The target is a YopX domain-containing protein from Campylobacter. The site in question is a set of strands with their neighboring loops and a bit of helix, where hydrophobic side chains lie among polar and acidic ones.

Target sequence: MKLSEFDFRVWDKDEKCFLDPYTKSRAVVKNLPNEKLLNLEIELFTGIKDKNGKKIFEGDILLYKKNKKKYIFKIFDGLSHFKEFLFLKYSFDKESQTIIQSPYSQVELSHKLDCDCNFHNKANEIYFEVIGNIHENEEILKNTELLK

Starting minibinder, 73 residues: SSLIDGLPISGADKARLQRIYDRLPDNEKEDLRKNLRKFRRAFRKKEAKGESLSDLRTRLGRKINTVEYVANR

Predicted structure:
Amino acid sequence: MKLSEFDFRVWDKDEKCFLDPYTKSRAVVKNLPNEKLLNLEIELFTGIKDKNGKKIFEGDILLYKKNKKKYIFKIFDGLSHFKEFLFLKYSFDKESQTIIQSPYSQVELSHKLDCDCNFHNKANEIYFEVIGNIHENEEILKNTELLK
Amino acid sequence: SSLIDGLPISGADKARLQRIYDRLPDNEKEDLRKNLRKFRRAFRKKEAKGESLSDLRTRLGRKINTVEYVANR
């Protein structure tokens, strides 16, 4: 991975915010108290930008719309096993009346056989919009009306 | 199940897929069935044209791996 393609953000569980760029840099070199470091969560840039040019990070919540249907995804880590980030599709299943989570790799999302999203040979960032993240907007993933 | 048994994959792969399927909650079973039906249609189309099934088997293997990973979390 080229350094120009590397980025990350840091969530502070105590302050319930993302660190500013200066504090984030100090956290990486461990120039903060240990008590502070224990409450920090790192989220990596996926290398993909959304349709508005916004960077997509681990823990982001994505919207994809097609033919009056919408698909809502969460990004999660699959790097250790799949060498790529994974997309967890949230949908409401009418039969069971429950919310289901369907996992996809980027490769699976790029082919209609693997996903109803139908991403025919285009970069995923063209069709996705970042609409939140798991820290600030987790309610989206529990809202049955939004997932229908 | 007849859906898994009808896929043109090895007996070992059928058995693995059946074990994964059996472990899923009912709503996730339905999601997997929908995916498998799409693969079945794609396999039948390639078979009718006499085309190689290698790519479809690779893609199905990827789907099985992804579903298994989340099921084991």
């Amino acid at each position: 991975m080229k350094l120009s393609e590397f980025d990350f953000r840091v969530w502070d569980k105590d302050e319930k915010c993302f660190l500013d760029p200066y504090t984030k840099s100090r956290a990486v070199v461990k120039n903060l108290p240990n008590e502070k470091l224990l409450n920090l969560e790192i989220e990596l840039f996926t290398g993909i930008k959304d349709k508005n040019g916004k960077k997509i990070f681990e823990g982001d919540i994505l919207l994809y719309k097609k033919n009056k249907k919408k698909y809502i995804f969460k990004i999660f880590d699959g790097l250790s096993h799949f060498k790529e980030f994974l997309f967890l599709k949230y949908s409401f299943d009418k039969e069971s009346q429950t919310i289901i989570q369907s996992p996809y790799s980027q490769v699976e999302l790029s082919h209609k056989l693997d996903c109803d999203c139908n991403f025919h040979n285009k970069a995923n960032e063209i069709y996705f919009e970042v609409i939140g993240n798991i820290h600030e907007n987790e309610e989206i993933l529990k809202n049955t009306e939004l997932l229908k | 199940s007849s859906l898994i048994d009808g896929l043109p994959i090895s007996g070992a792969d059928k058995a693995r897929l059946q074990r994964i399927y059996d472990r899923l909650p009912d709503n996730e079973k339905e999601d997997l069935r929908k995916n498998l039906r799409k693969f079945r249609r794609a396999f039948r189309k390639k078979e009718a044209k006499g085309e190689s099934l290698s790519d479809l088997r690779t893609r199905l293997g990827r789907k099985i791996n992804t579903v298994e990973y989340v099921a084991n979390r």

All structures and outcomes here were computed, not measured, so read every effect on binding as a prediction.

The starting binder met the target with two helices. Helix 2 lay near target I100 and S102, while helix 3 ran past target E108 and P103 toward F76 and L86. Each round made substitutions in the current lead, initially this design, and was judged against it.

Round 1 tried T66->S in binder helix 3, and predicted binding was essentially unchanged. Threonine had rested against target P103 and Y104 and hydrogen bonded to E108. Serine, which keeps the hydroxyl but lacks the methyl, held on to P103 and E108, lost Y104 and added a hydrogen bond to the backbone of target S105. The trade appeared even, and threonine stayed.

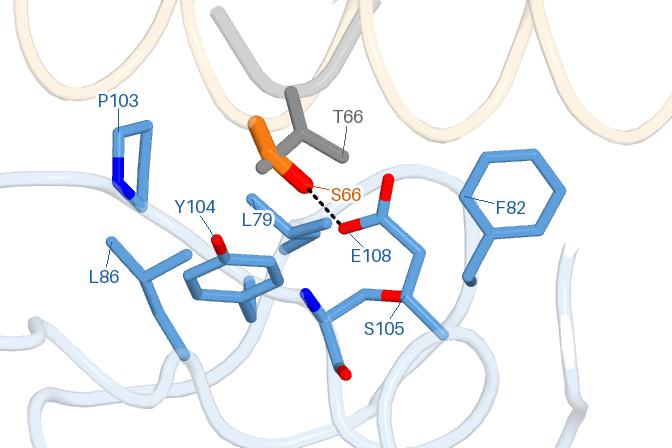
Binder T66->S beside target P103, Y104, S105 and E108, with the old side chain gray, the new one orange and target residues blue. Each close-up shows one of several predicted models, with close polar atoms joined by dashes; the discussion ignores those that don't recur across predictions.

In round 2, T66->K was computed to be strongly unfavorable. The variant could not be placed reliably on the target, so there were no new contacts to read. Although target E108 offered an opposite charge nearby, a long lysine may simply not fit where threonine and serine did.

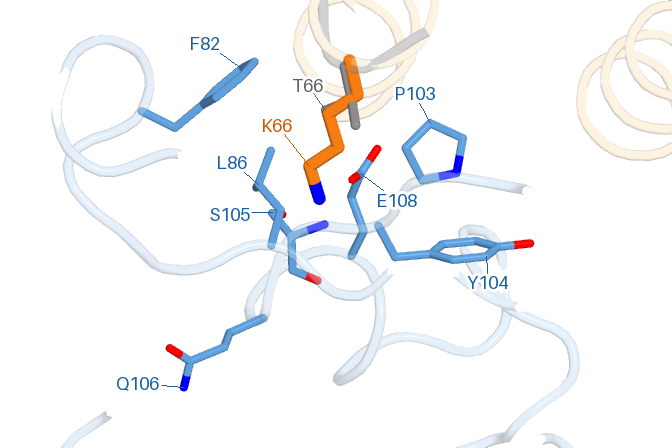
Binder T66->K, overlaid on the earlier pose, near target P103, Y104 and E108.

Round 3 combined R59->K + R62->G in helix 3 and came out far behind in the prediction. Binder R59 had packed against and hydrogen bonded to target H111, while binder R62 formed a salt bridge with target E84 and leaned on V107 and E108. No dependable complex emerged. Lysine has fewer hydrogen bonding options than arginine, and glycine tends to destabilize helices, so either could have contributed.

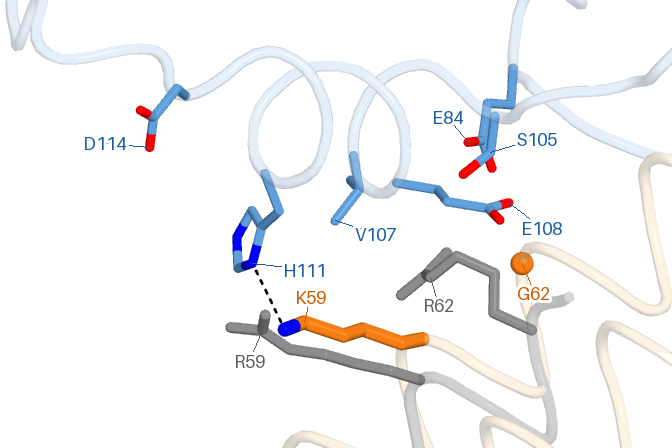
Binder R59->K + R62->G with target E84, V107, E108 and H111.

R62->Q alone, in round 4, was predicted to be harmless, though it was not adopted. Glutamine gave up the salt bridge to target E84 and only grazed V107, E108 and H111. That bridge therefore looked dispensable, and its loss alone was unlikely to explain round 3.

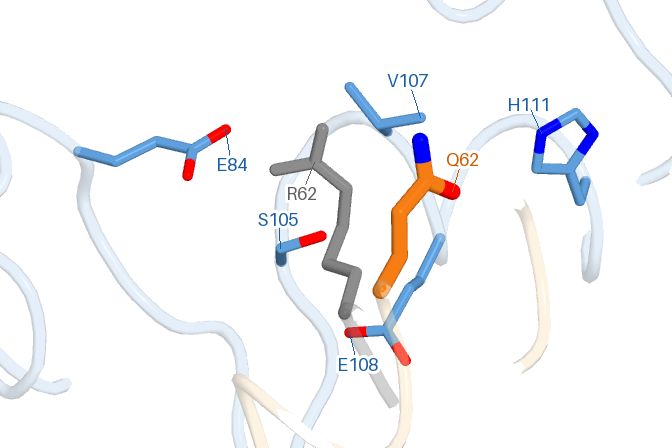
Binder R62->Q with target E84, V107, E108 and H111.

With K63->H in round 5, predicted binding was much weaker. This helix 3 lysine had hydrogen bonded to the backbone of target P103 and engaged target E108 through both a salt bridge and its own backbone. The variant had no trustworthy placement. Histidine is shorter and mostly uncharged, so it probably could not supply the same reach or charge pairing.

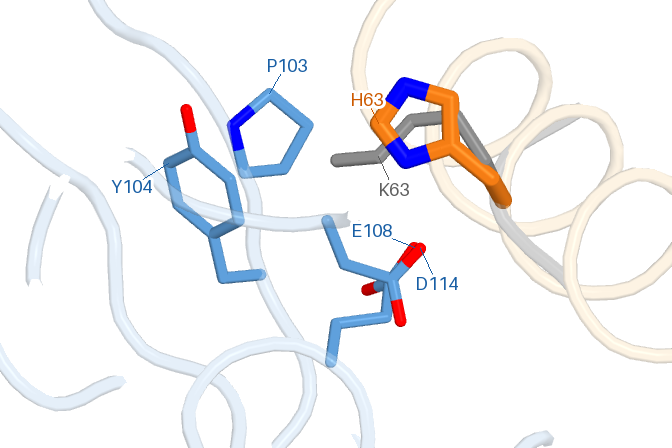
Binder K63->H, overlaid on the earlier pose, near target P103, Y104 and E108.

The calculation strongly disfavored round 6, R59->H + R73->W. Binder R59 had engaged target H111, whereas R73, at the binder's tail, only brushed target F76. The binding geometry was uncertain, and the cost of changing the H111 contact could not be separated from that of adding a bulky indole.

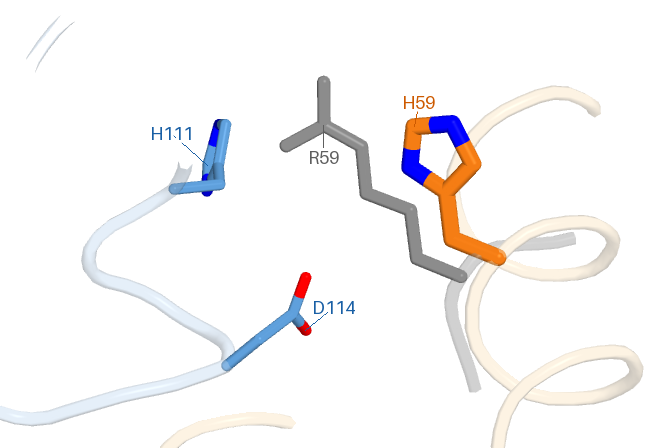
Binder R59->H, overlaid on the earlier pose, near target H111 and D114.

Round 7, D31->L + R59->N, was predicted to be harmful. In helix 2, binder D31 had touched target I100 and hydrogen bonded to S102, a bond that a leucine side chain cannot make. Asparagine may also have been too short to reach target H111, but no reliable complex was available to check. All three variants that replaced binder R59 had now fallen behind, though each carried a second substitution.

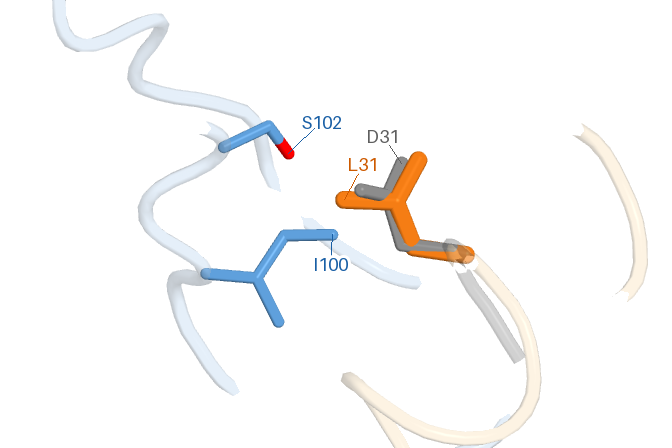
Binder D31->L, overlaid on the earlier pose, near target I100 and S102.

K63->Y + Y69->Q followed in round 8 and made predicted binding far weaker. Binder Y69, late in helix 3, had lain among target F76, H81, F82 and L86, and the variant found no convincing position. Given round 5, losing the lysine's bonds to target P103 and E108 was a plausible cause, although this pair did not isolate it.

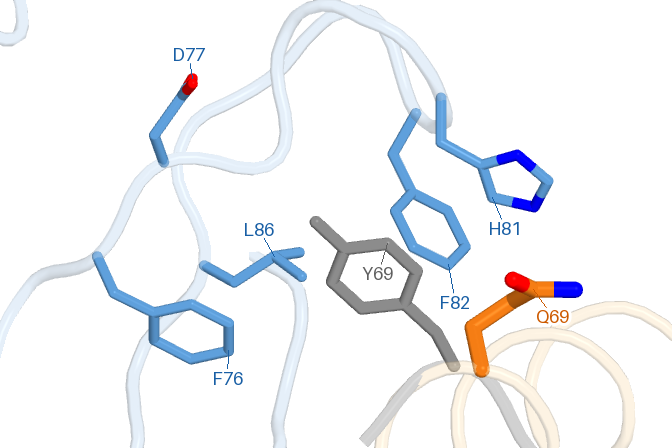
Binder Y69->Q, overlaid on the earlier pose, near target F76, H81, F82 and L86.

Round 9 tried E28->F in helix 2, and predicted binding was much stronger. The glutamate had scarcely reached target Q101, but phenylalanine packed against L88, Q101 and P103. The likely reason is that an aromatic ring can cover leucine and proline surfaces, where burying a carboxylate would be costly.

The binder also shifted on the target. Its D31 settled against target Q101 and S102, its N27 and D31 lost their packing with target I100, and its K38 lost a salt bridge to target D116. Binder E30 ended up near the like charge of target D93. Despite those apparent costs, this variant became the current lead.

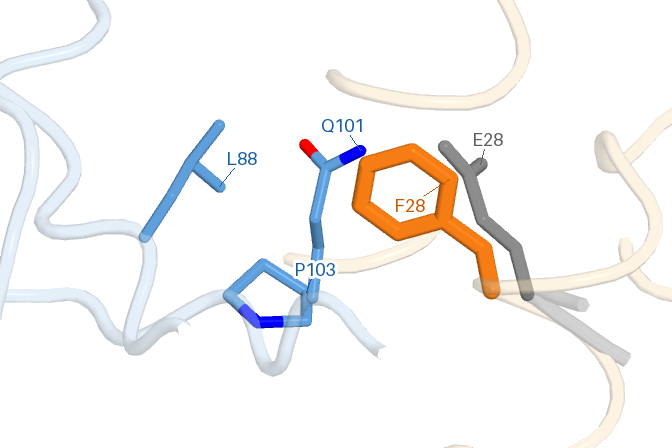
Binder E28->F with target L88, Q101 and P103, the old binder superimposed on the new pose.

In round 10, D31->S + V67->Y came out ahead in the prediction. Serine stayed against target S102 but exchanged the aspartate's hydrogen bond to that residue for one to the backbone of target Q101. In helix 3, tyrosine packed onto target P103, which valine had only skimmed. Nearby, binder T66 gained contact with target S105 while losing Y104 and its hydrogen bond to E108. Either the backbone bond or the fuller cover of the proline could have helped, and both substitutions were carried into the current lead.

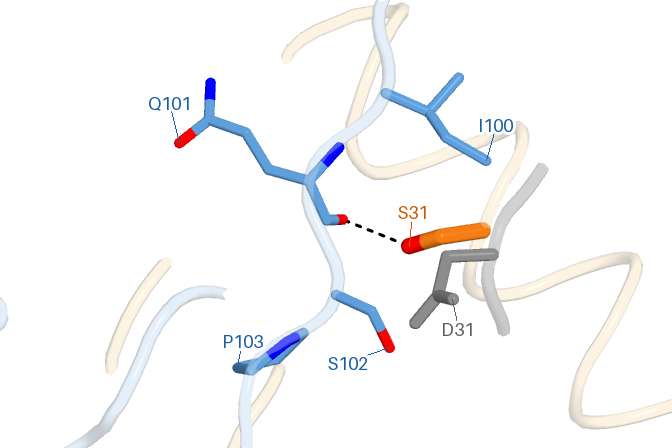
Binder D31->S with target I100, Q101, S102 and P103.

S31->A, in round 11, was computed to be unfavorable. Alanine sat against target I100 and S102 but had no hydroxyl to offer the Q101 backbone. Binder T66 reverted to its earlier contacts, and binder K34 stopped packing against target D93. The result suggested that the serine's hydrogen bond mattered beyond its small size, and S31 was retained.

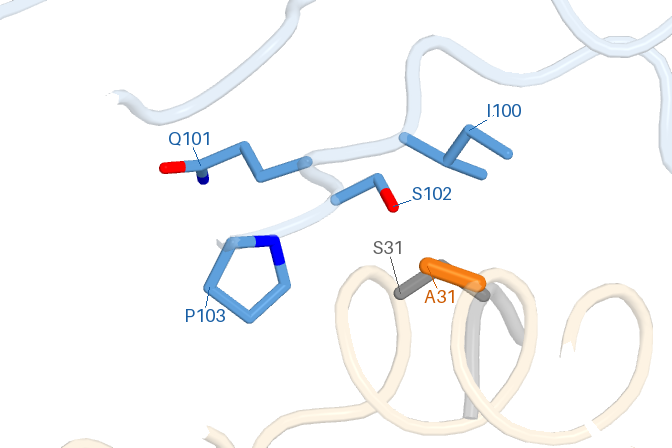
Binder S31->A with target I100, Q101, S102 and P103.

Round 12 introduced T66->L + Y67->W, which the calculation heavily disfavored. Leucine touched target L86 and P103, as threonine had, with Y104 replacing S105, and tryptophan still met P103. Binder S31 even gained a hydrogen bond to target S102. However, binder F28 lost its contact with target P103. Two enlarged side chains may have crowded the phenylalanine off the proline, though neither could be blamed individually.

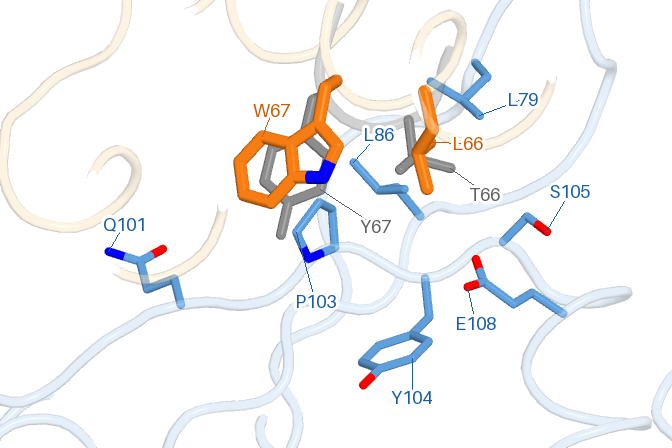
Binder T66->L + Y67->W with target L86, P103, Y104 and S105.

N27->G made no appreciable difference to predicted binding in round 13. This helix 2 asparagine had made only glancing contact with target I99, I100 and Q101. With glycine, the binder's backbone hydrogen bonded to that of Q101, while binder T66 lost contact with target S105. Glycine's flexibility may have offset the new bond. The current lead kept N27.

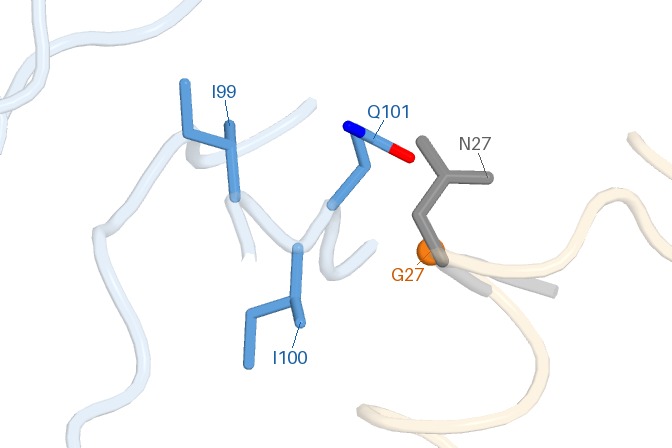
Binder N27->G with target I99, I100 and Q101.

Round 14, R37->E + Y69->V, came out level in the prediction and was not kept. Binder R37 in helix 2 had hardly touched target E95, and glutamate made no lasting contact. Binder Y69 had by now been resting on target H81 and L86, and valine kept only L86. The full aromatic ring seemed unnecessary there.

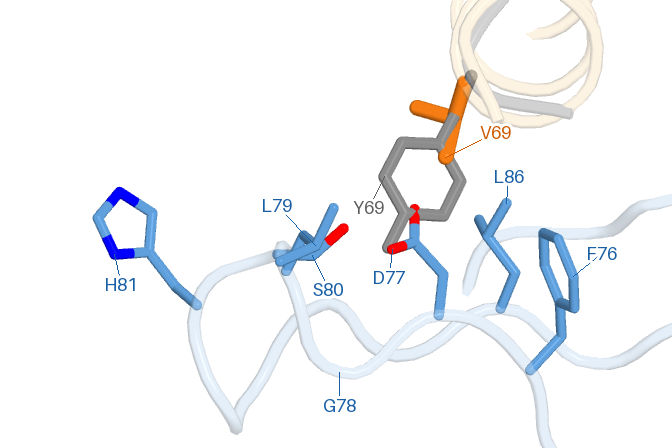
Binder Y69->V with target F76, H81 and L86.

The pair E30->F + R73->N was predicted to be harmless in round 15. In helix 2, phenylalanine preserved the glutamate's packing with target S96 and I100 while removing a negative charge near target D93 and E95. At the tail, asparagine touched target F76 as arginine had. Relieving repulsion might have been expected to help, and the contacts did not explain why it did not. Neither substitution was carried forward.

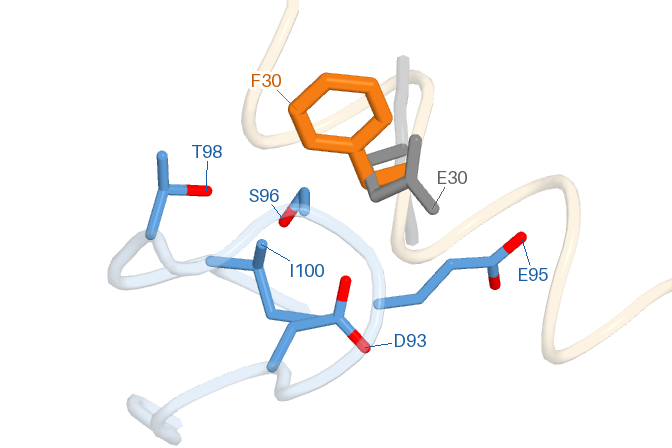
Binder E30->F with target D93, E95, S96 and I100.

In round 16, N27->S + Y69->Q left predicted binding about where it was. Serine packed against target I100 and made hydrogen bonds to Q101, including one between backbones. Glutamine lost target H81 but kept L86, touched G78 and hydrogen bonded to S80. Polar bonds at an interface's edge often just replace bonds to water, which may be why the current lead held.

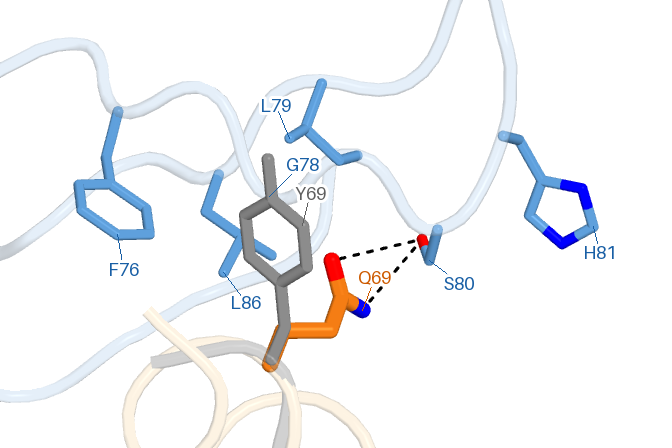
Binder Y69->Q with target G78, S80, H81 and L86.

Round 17 tested E30->L, which was computed to be neutral and was set aside. Leucine removed the charge near target D93 and E95 and kept contact with I100, but not S96. Binder Y69 picked up target L79, while binder K34 lost its packing with target D93. As in round 15, a hydrophobic residue here brought no clear benefit.

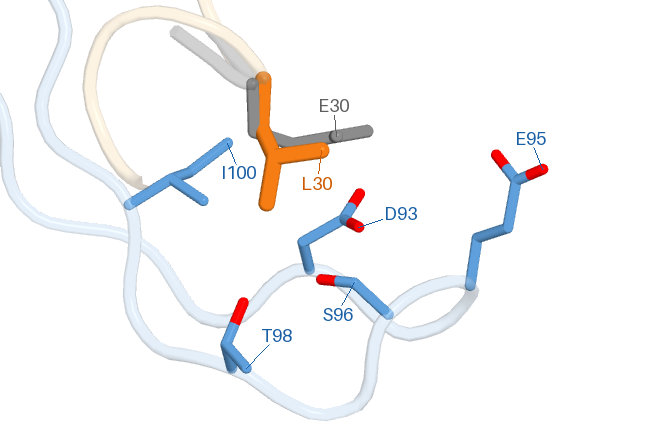
Binder E30->L with target D93, E95, S96 and I100.

Y69->Q by itself, in round 18, was neither favored nor disfavored by the calculation, so tyrosine stayed. Glutamine kept target L86 and lost H81, and binder K34 moved its packing from target D93 to I100. This tolerance pointed toward K63->Y as the problem in round 8, with the caveat that the lead had changed in between.

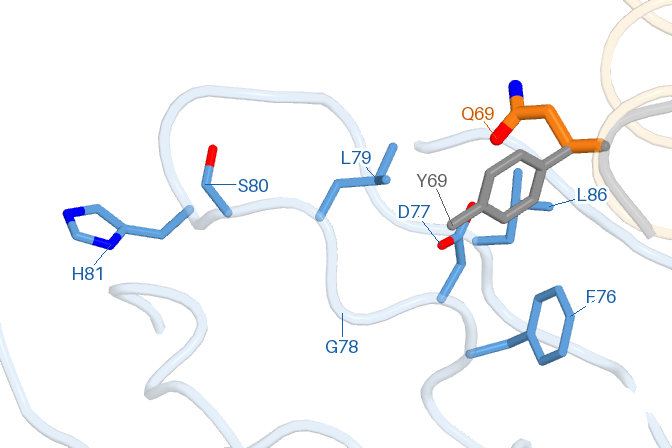
Binder Y69->Q with target F76, H81 and L86.

The best design overall was the one from round 10, carrying E28->F + D31->S + V67->Y, and its predicted binding was far stronger than that of the start.

Final sequence: SSLIDGLPISGADKARLQRIYDRLPDNFKESLRKNLRKFRRAFRKKEAKGESLSDLRTRLGRKINTYEYVANR

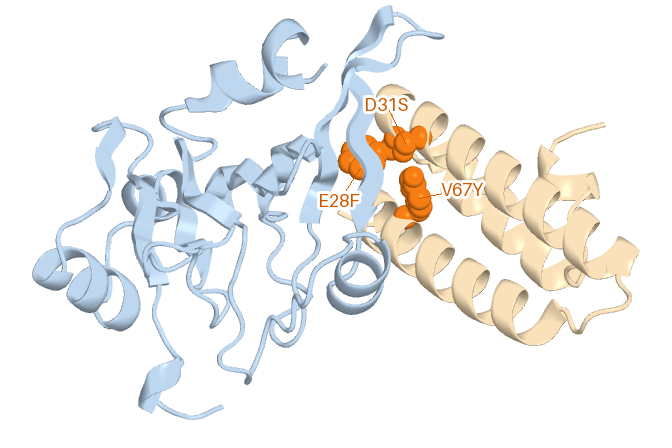
The whole final complex, with the target pale blue, the binder pale orange and the side chains from E28->F + D31->S + V67->Y as orange spheres.

For this target, the predictions favored a binder built around target P103 and the strand leading into it. The clearest gain came from phenylalanine at binder position 28, covering target L88, Q101 and P103. Serine at binder 31, bonded to the target Q101 backbone, was preferred over alanine. Binder Y67 and V70 added cover on the proline, although the tyrosine's own contribution was never isolated. The calculations also favored lysine at binder 63, reaching the target P103 backbone and E108, and a small hydroxyl residue at binder 66.

Binder positions 27, 30 and 69 accepted varied side chains with little predicted effect, and position 62 accepted glutamine. What the predictions argued against was replacing binder K63 with a ring, removing the hydroxyl at 31, putting lysine at 66 or enlarging 66 and 67 together. Keeping binder R59 and avoiding glycine at 62 also looked prudent, though that evidence came only from paired substitutions.